# Varying a nanobody against an antibiotic biosynthesis monooxygenase

Target, an Enterobacterales antibiotic biosynthesis monooxygenase (possibly one domain of it): MSVYIIASLTADPKAIKSIEPVLKELINKSRLENGCVRYDAFLGEKSVTFVEEWTSVDALNQHEKTIHFQALVLEIEKNNMGIEVNFVQSLM

Starting nanobody (VHH): DVQLQASGGGSVQAGGSLRLSCVASQNISSLSIMGWYRQVPGSQRERVALIFSGVIIYAGSVEGRFTISRDNAKNSIYLQMNNLKPEDSAVYYCRAIGRHSYWGQGTQVTVSS

A model of the two together, with the target as the first chain:
Amino acid sequence: MSVYIIASLTADPKAIKSIEPVLKELINKSRLENGCVRYDAFLGEKSVTFVEEWTSVDALNQHEKTIHFQALVLEIEKNNMGIEVNFVQSLM
Amino acid sequence: DVQLQASGGGSVQAGGSLRLSCVASQNISSLSIMGWYRQVPGSQRERVALIFSGVIIYAGSVEGRFTISRDNAKNSIYLQMNNLKPEDSAVYYCRAIGRHSYWGQGTQVTVSS
Repeated sequence: MSVYIIASLTADPKAIKSIEPVLKELINKSRLENGCVRYDAFLGEKSVTFVEEWTSVDALNQHEKTIHFQALVLEIEKNNMGIEVNFVQSLM
Repeated sequence: DVQLQASGGGSVQAGGSLRLSCVASQNISSLSIMGWYRQVPGSQRERVALIFSGVIIYAGSVEGRFTISRDNAKNSIYLQMNNLKPEDSAVYYCRAIGRHSYWGQGTQVTVSS
């Protein structure tokens, strides 16, 4: 019942830099949520990649209702960023 | 390349209702954020509603009166607009944000006193 997510934001480096405080707040707050096993973000030249693990779909659903998650959604929309969300499985 | 087709605009008297539809040219289940925007001539487009997974965000001016919904099976999003006011008059646009951002053509909504 673990949920594994790989999500990517794509945008110009300036847009990514402009939302860096929102990204850091998102990471810090998400790691404190019940059911968050992993919440890491990795910077590329024109991307941010999130690697997430949640103990359940319900934990993920609660995460999506948080202020720090909704702040990210609004920044994606405001900065015209690309987003891809993939639900994946552990190989092992 | 995703094409979006908005429809359902028209003229109504204040207090009336309209339902806008936006149909995508391909499966929308991979599009993470969808929404409705509106624009009055001479102004920037303003966000009306966003839908993202199970999360919905409304502009304060429309909350309680408008409802956004998403039907992946029909590749569509909708905006149910109730208790319409003259200040809701605008061209309404739908938008989808996935790997790229896509805009639909506008549909005119006119609310008369």

Residues are numbered sequentially along each chain, not by an antibody scheme. All structures and binding effects described here were computed, not measured.

The site combined a helical face of the target, from E64 to E77, with the loop at N80 and the strand at I83 and E84. The nanobody's CDR1 and CDR2 lay against the helical face, its framework residues Y37 and R47 bonded to target E77, and CDR3 reached the loop and strand. Each variant was built on, and compared with, the template, meaning the best design so far.

## 1. I33→V + F52→D

I33 in CDR1 rested against target V73 and I76, and F52 in CDR2 against target F69 and V73. The variant scored far below the template and could not be placed reliably on the target. Shortening one nonpolar side chain and replacing its neighbor with a carboxylate probably left this greasy patch poorly covered, though the two effects could not be separated.

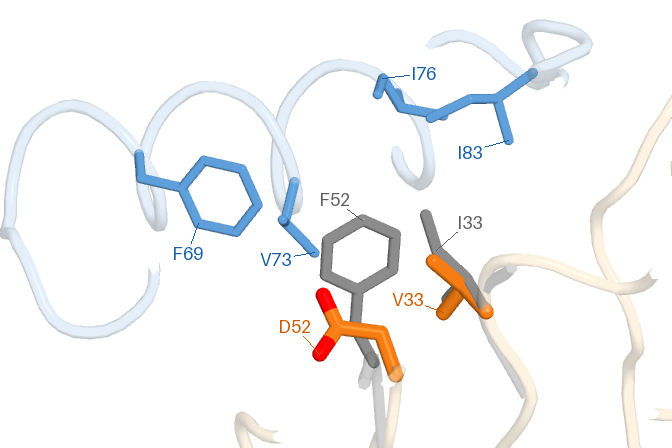
I33→V and F52→D laid onto the template's pose near target F69, V73, I76 and I83, with old side chains gray, new ones orange and target residues blue. Throughout, dashed lines are the polar contacts of just the one model drawn; the description keeps to bonds found in a majority of the models.

## 2. S30→T

S30 in CDR1 had no lasting contact with the target. Predicted affinity was essentially unchanged. Threonine also stayed clear, so its extra methyl group apparently had nothing to engage.

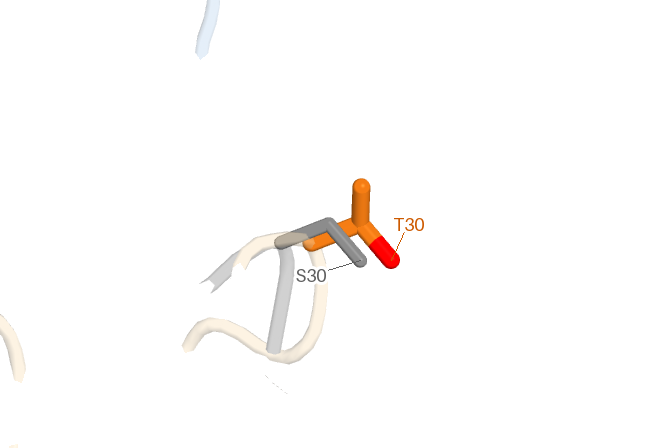
S30→T, with no target residue near enough to be drawn.

## 3. R99→G

R99 in CDR3 formed a salt bridge with target E84 and a main-chain hydrogen bond with target I83. The variant scored level with the template and was not kept. Glycine instead made backbone hydrogen bonds with target N80 and M81, and binder L31 reached target V85. These new contacts may have offset the lost salt bridge.

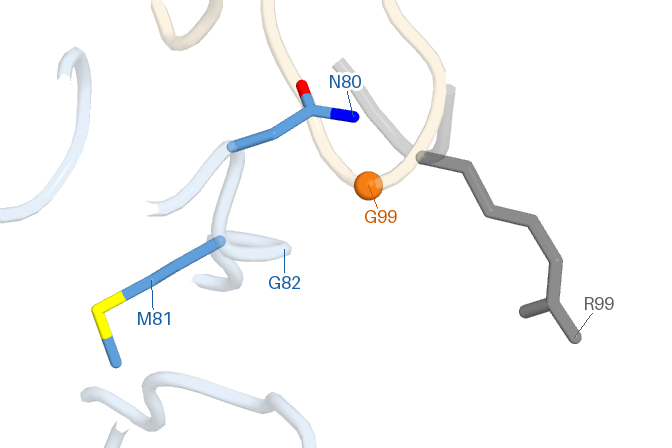
R99→G near target N80, M81 and G82, with the old binder laid onto the new pose.

## 4. L50→P

L50 in CDR2 lay against target E77. Proline was computed to be highly unfavorable, and no dependable binding arrangement emerged. It lacks a backbone NH and restricts the chain, so it may have distorted the strand supporting CDR2.

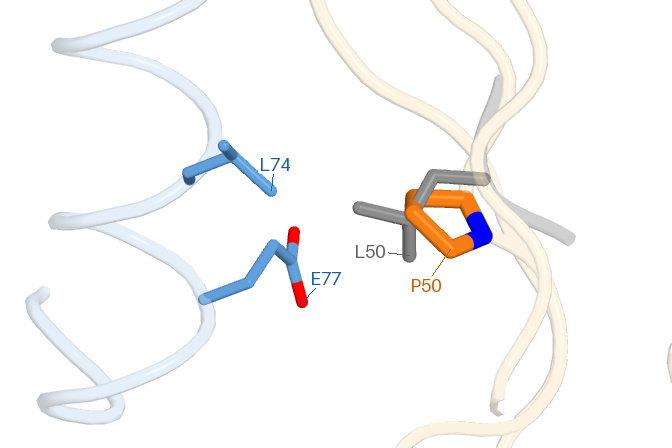
L50→P beside target L74 and E77.

## 5. I97→V

I97 in CDR3 also leaned on target E77. Predicted affinity rose, and this variant became the template. Valine kept that contact, while binder L31 gained target V85, R47 gained target L74, and the G54 backbone bonded to target E64. Binder G98 and R99 lost their main-chain bonds to target I83. Removing one carbon may have let the nanobody settle differently against the site.

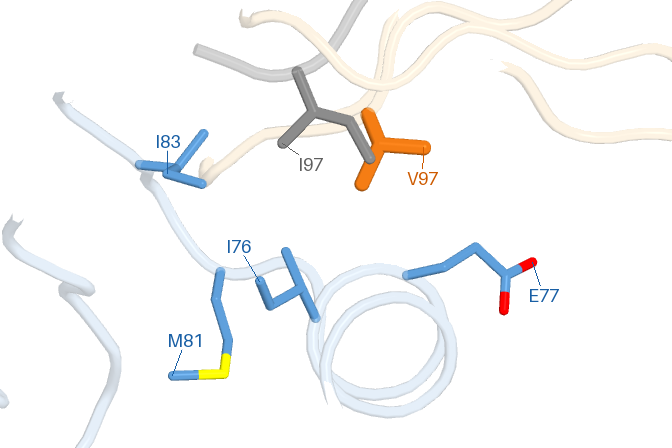
I97→V among target I76, E77, M81 and I83.

## 6. S32→A + G54→S

S32 in CDR1 made no consistent contact, while G54 in CDR2 bonded through its backbone to target E64. The pair scored below the template. Alanine touched target I83 and serine added a side-chain hydrogen bond to E64, but the binder lost its L31, I57 and V97 contacts with target V85, V73 and E77, respectively. Those losses may have outweighed the gains.

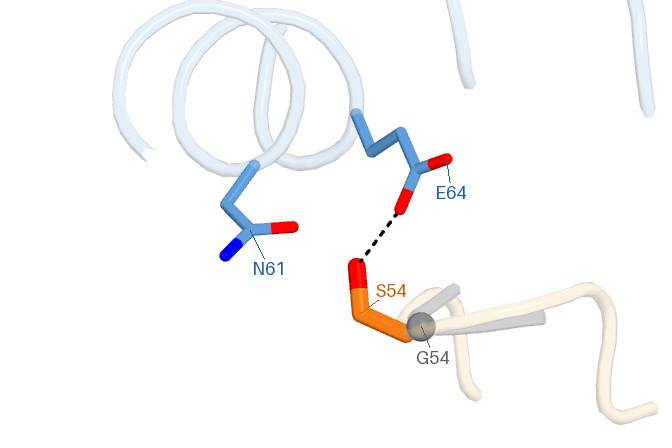
G54→S beside target N61 and E64.

## 7. S53→L + I57→L

Both positions were in CDR2, where S53 hydrogen-bonded to target E64 and I57 spanned target Q70, V73 and L74. Predicted affinity fell sharply. The nanobody shifted, L53 only rested against E64, and L57 retained just L74. Binder R95 also lost its salt bridge to target E77. The altered seating was a plausible cause, but neither substitution could be singled out.

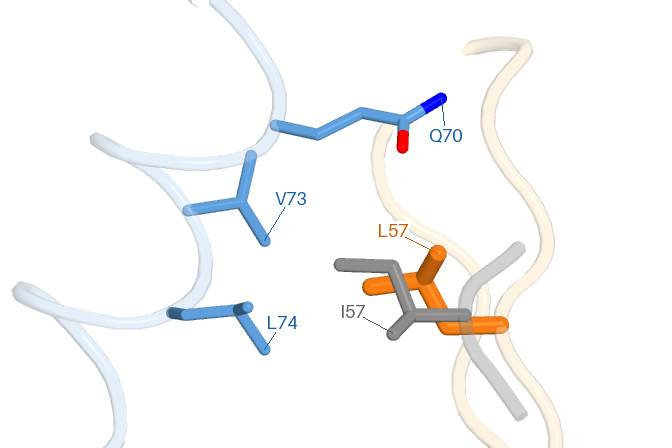
I57→L against target Q70, V73 and L74.

## 8. G54→S + I57→L

G54 offered its backbone bond to target E64, and I57 covered target Q70, V73 and L74. This combination was computed to be strongly unfavorable. Serine added its bond to E64, but the pose moved again and L57 kept only L74. Leucine branches farther from the backbone than isoleucine and may have fitted less well with this version of CDR2, although it was not tested alone.

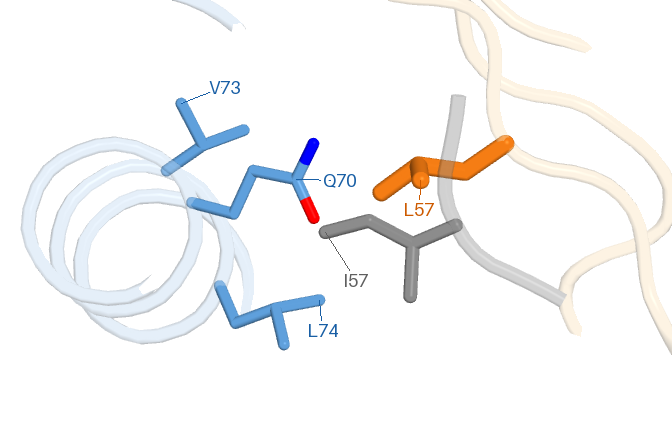
I57→L and the target helix residues Q70, V73 and L74.

## 9. S53→L + V55→L

S53 hydrogen-bonded to target E64, and V55, also in CDR2, touched target E64 and F69. The variant scored above the template and replaced it. L53 lay against E64, while L55 extended across target F69, Q70 and V73. Binder I33 gained target I83, L50 gained V73, and G98 recovered its main-chain bond to I83. Broader nonpolar coverage probably repaid the lost hydrogen bond. S53→L had also appeared in variant 7, so its effect may have depended on its partner.

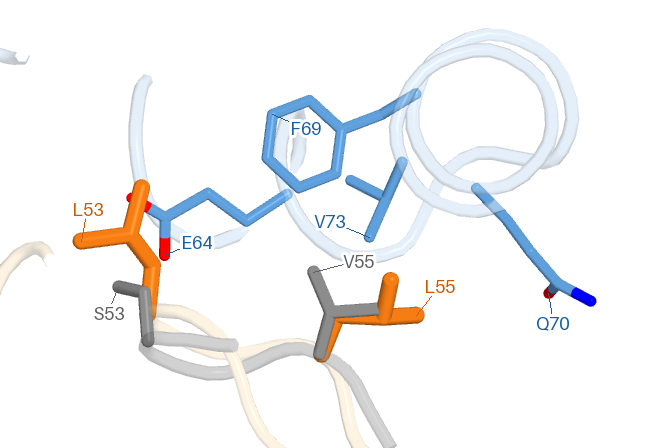
S53→L and V55→L near target E64, F69, Q70 and V73.

## 10. L55→V + S101→E

L55 covered target F69, Q70 and V73, whereas S101 in CDR3 only grazed target N80. Predicted affinity fell a long way. Both replacements kept the same partners, although binder L50 lost target V73 and I57 lost Q70. These modest changes did not explain so large a drop. Thinner packing by valine, or a new negative charge near target E77 and E84, might have contributed.

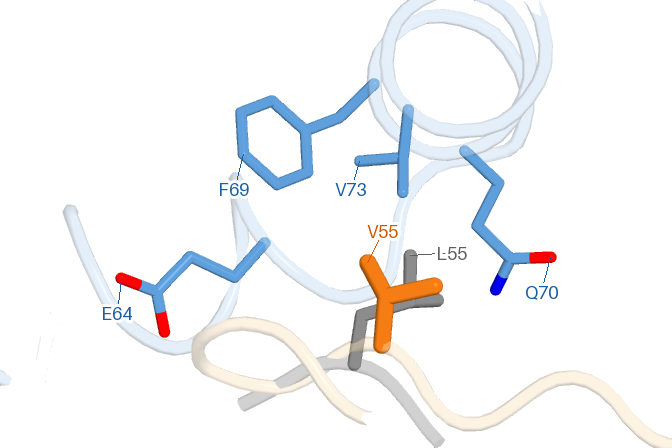
L55→V near target E64, F69, Q70 and V73.

## 11. R95→L + G98→A

In CDR3, R95 hydrogen-bonded to target N80, and G98 paired its backbone with that of target I83. Together the substitutions scored well below the template. Alanine preserved the backbone bond, but leucine made no stable contact, and binder L50 lost target V73. Removing a long, positive hydrogen-bond donor near the acidic E77 was a likely cost, though alanine may also have strained the loop.

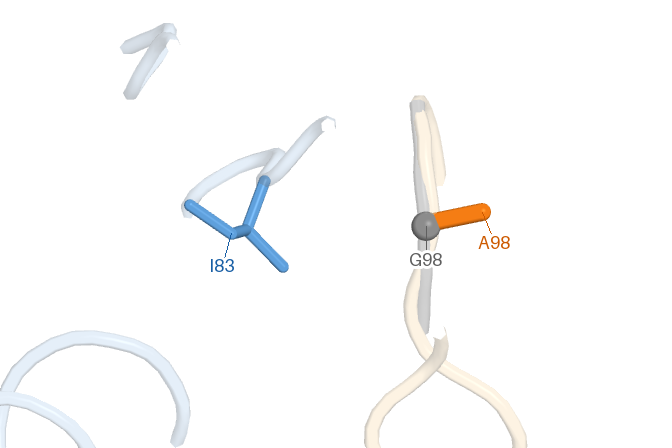
G98→A beside target I83.

## 12. L55→R + S101→A

L55 sat on target F69, Q70 and V73, and S101 was at the fringe of target N80. The pair was computed to be very unfavorable. Arginine turned to target E64 and K65, bonding to the E64 backbone, while alanine just brushed N80 and M81. Binder S32 gained bonds to the target strand, but L31 lost V85 and F87, and I33 lost I76. The new polar contacts apparently could not replace the nonpolar ones.

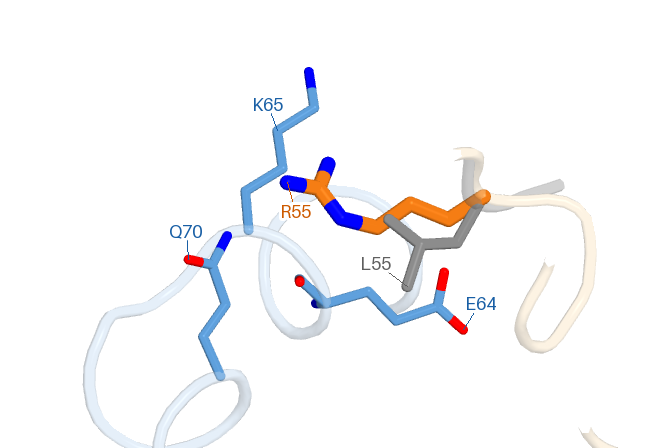
L55→R near target E64, K65 and Q70, with the old binder laid onto the new pose.

## 13. L50→Y + S101→W

L50 was tucked against target V73 and E77, and S101 had only slight contact with target N80. The variant scored far below the template, with no trustworthy model of the complex. Either large aromatic ring might have crowded the interface, but there were no reliable contacts to show which.

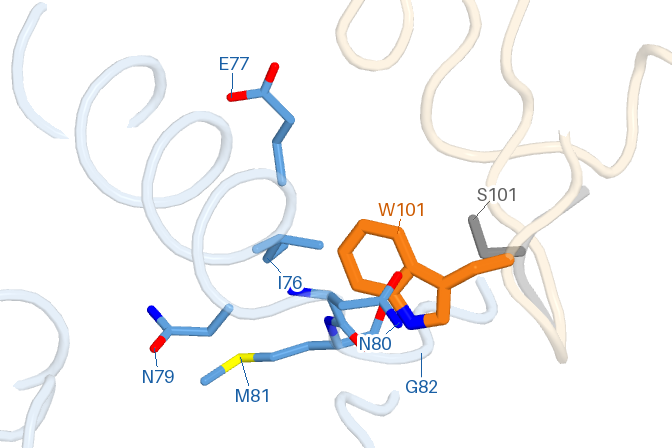
S101→W laid onto the template's pose, near target I76, E77, N79, N80, M81 and G82.

## 14. L53→R + I57→L

L53 rested on target E64, and I57 on target Q70 and L74. Predicted affinity held about steady, so the template was retained. Arginine formed a salt bridge with E64 and touched target F69, while L57 kept both partners. Unlike in variants 7 and 8, leucine at 57 came without a large penalty. Either the revised CDR2 accommodated it, or the salt bridge masked a cost.

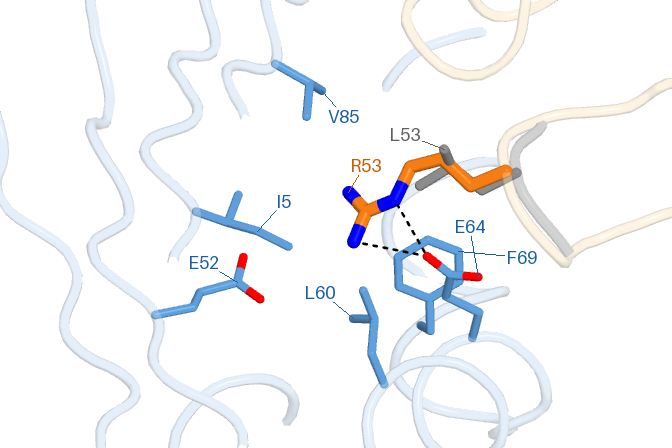
L53→R amid target I5, E52, L60, E64, F69 and V85.

## 15. F52→L + S101→D

F52 bridged target F69, V73 and V85, while S101 skimmed target N80. Predicted affinity fell steeply, and the nanobody's placement became uncertain. Leucine may have been too small to stand in for the ring, and aspartate brought negative charge toward an acidic region. Either could have been responsible.

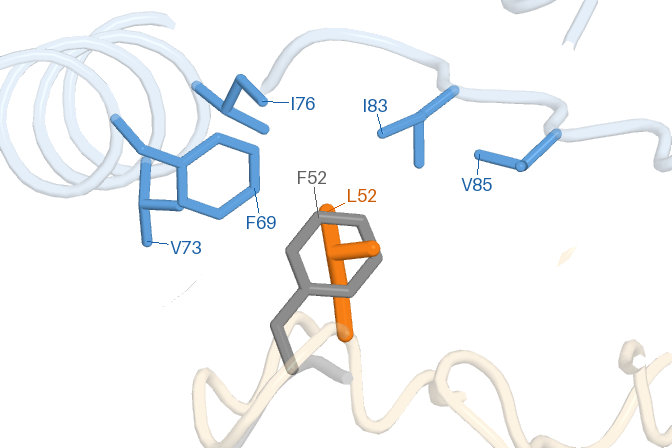
F52→L among target F69, V73, I76, I83 and V85.

## 16. G54→S + R99→K

G54 bonded through its backbone to target E64, and R99 formed a salt bridge with target E84. This pair was computed to be favorable and became the template. Serine kept the backbone bond, added hydrogen bonds to target N61 and E64, and nestled against K65. Lysine touched E84 without a salt bridge. Serine's wider contacts than in variants 6 and 8 suggested that the neighboring leucines had positioned it better, although lysine's share was not isolated.

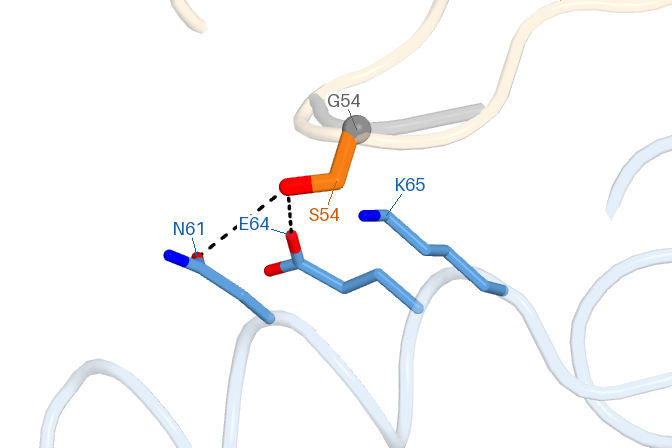
G54→S beside target N61, E64 and K65.

## The resulting design and what the target wants

The best design was variant 16, carrying S53→L + G54→S + V55→L + I97→V + R99→K. It scored far above the starting nanobody, and its interface was predicted with confidence.

Final sequence: DVQLQASGGGSVQAGGSLRLSCVASQNISSLSIMGWYRQVPGSQRERVALIFLSLIIYAGSVEGRFTISRDNAKNSIYLQMNNLKPEDSAVYYCRAVGKHSYWGQGTQVTVSS

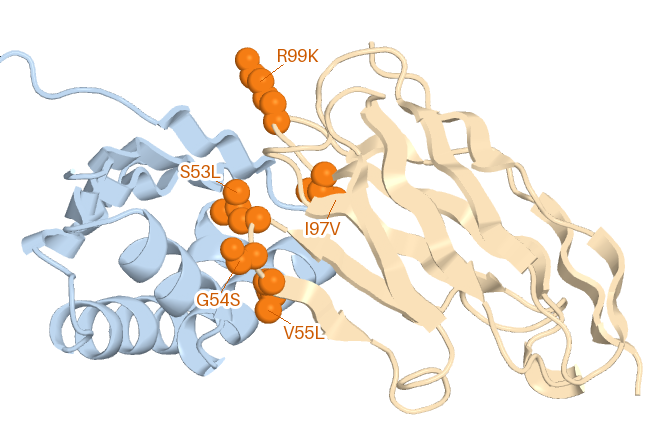
The whole final complex, with the target pale blue, the binder pale orange and side chains that differ from the start as orange spheres.

The predictions favored a nonpolar core over target F69, V73, I76, I83 and V85, supplied by binder L31, I33, L50, F52 and L55, with I57 covering target L74. Valine was preferred to isoleucine at binder position 97.

Around that core, they favored polar partners: binder Y37, R47 and R95 at target E77 and N80, and the G98 backbone at target I83. A small hydroxyl side chain at binder 54 suited target N61 and E64 in the design that had leucines on either side. Binder 53 accommodated leucine or arginine, 99 did not need its salt bridge, and 30 tolerated threonine.

The clearest thing to avoid was proline at binder 50. Paired substitutions also argued, less directly, against shrinking or charging 52 and 55, enlarging 50, or removing R95. Every variant that replaced S101 scored far lower, but each carried a second substitution, so keeping serine there was a precaution. An added hydrogen bond or salt bridge did not by itself ensure higher predicted affinity, and the predictions favored preserving the nonpolar core first.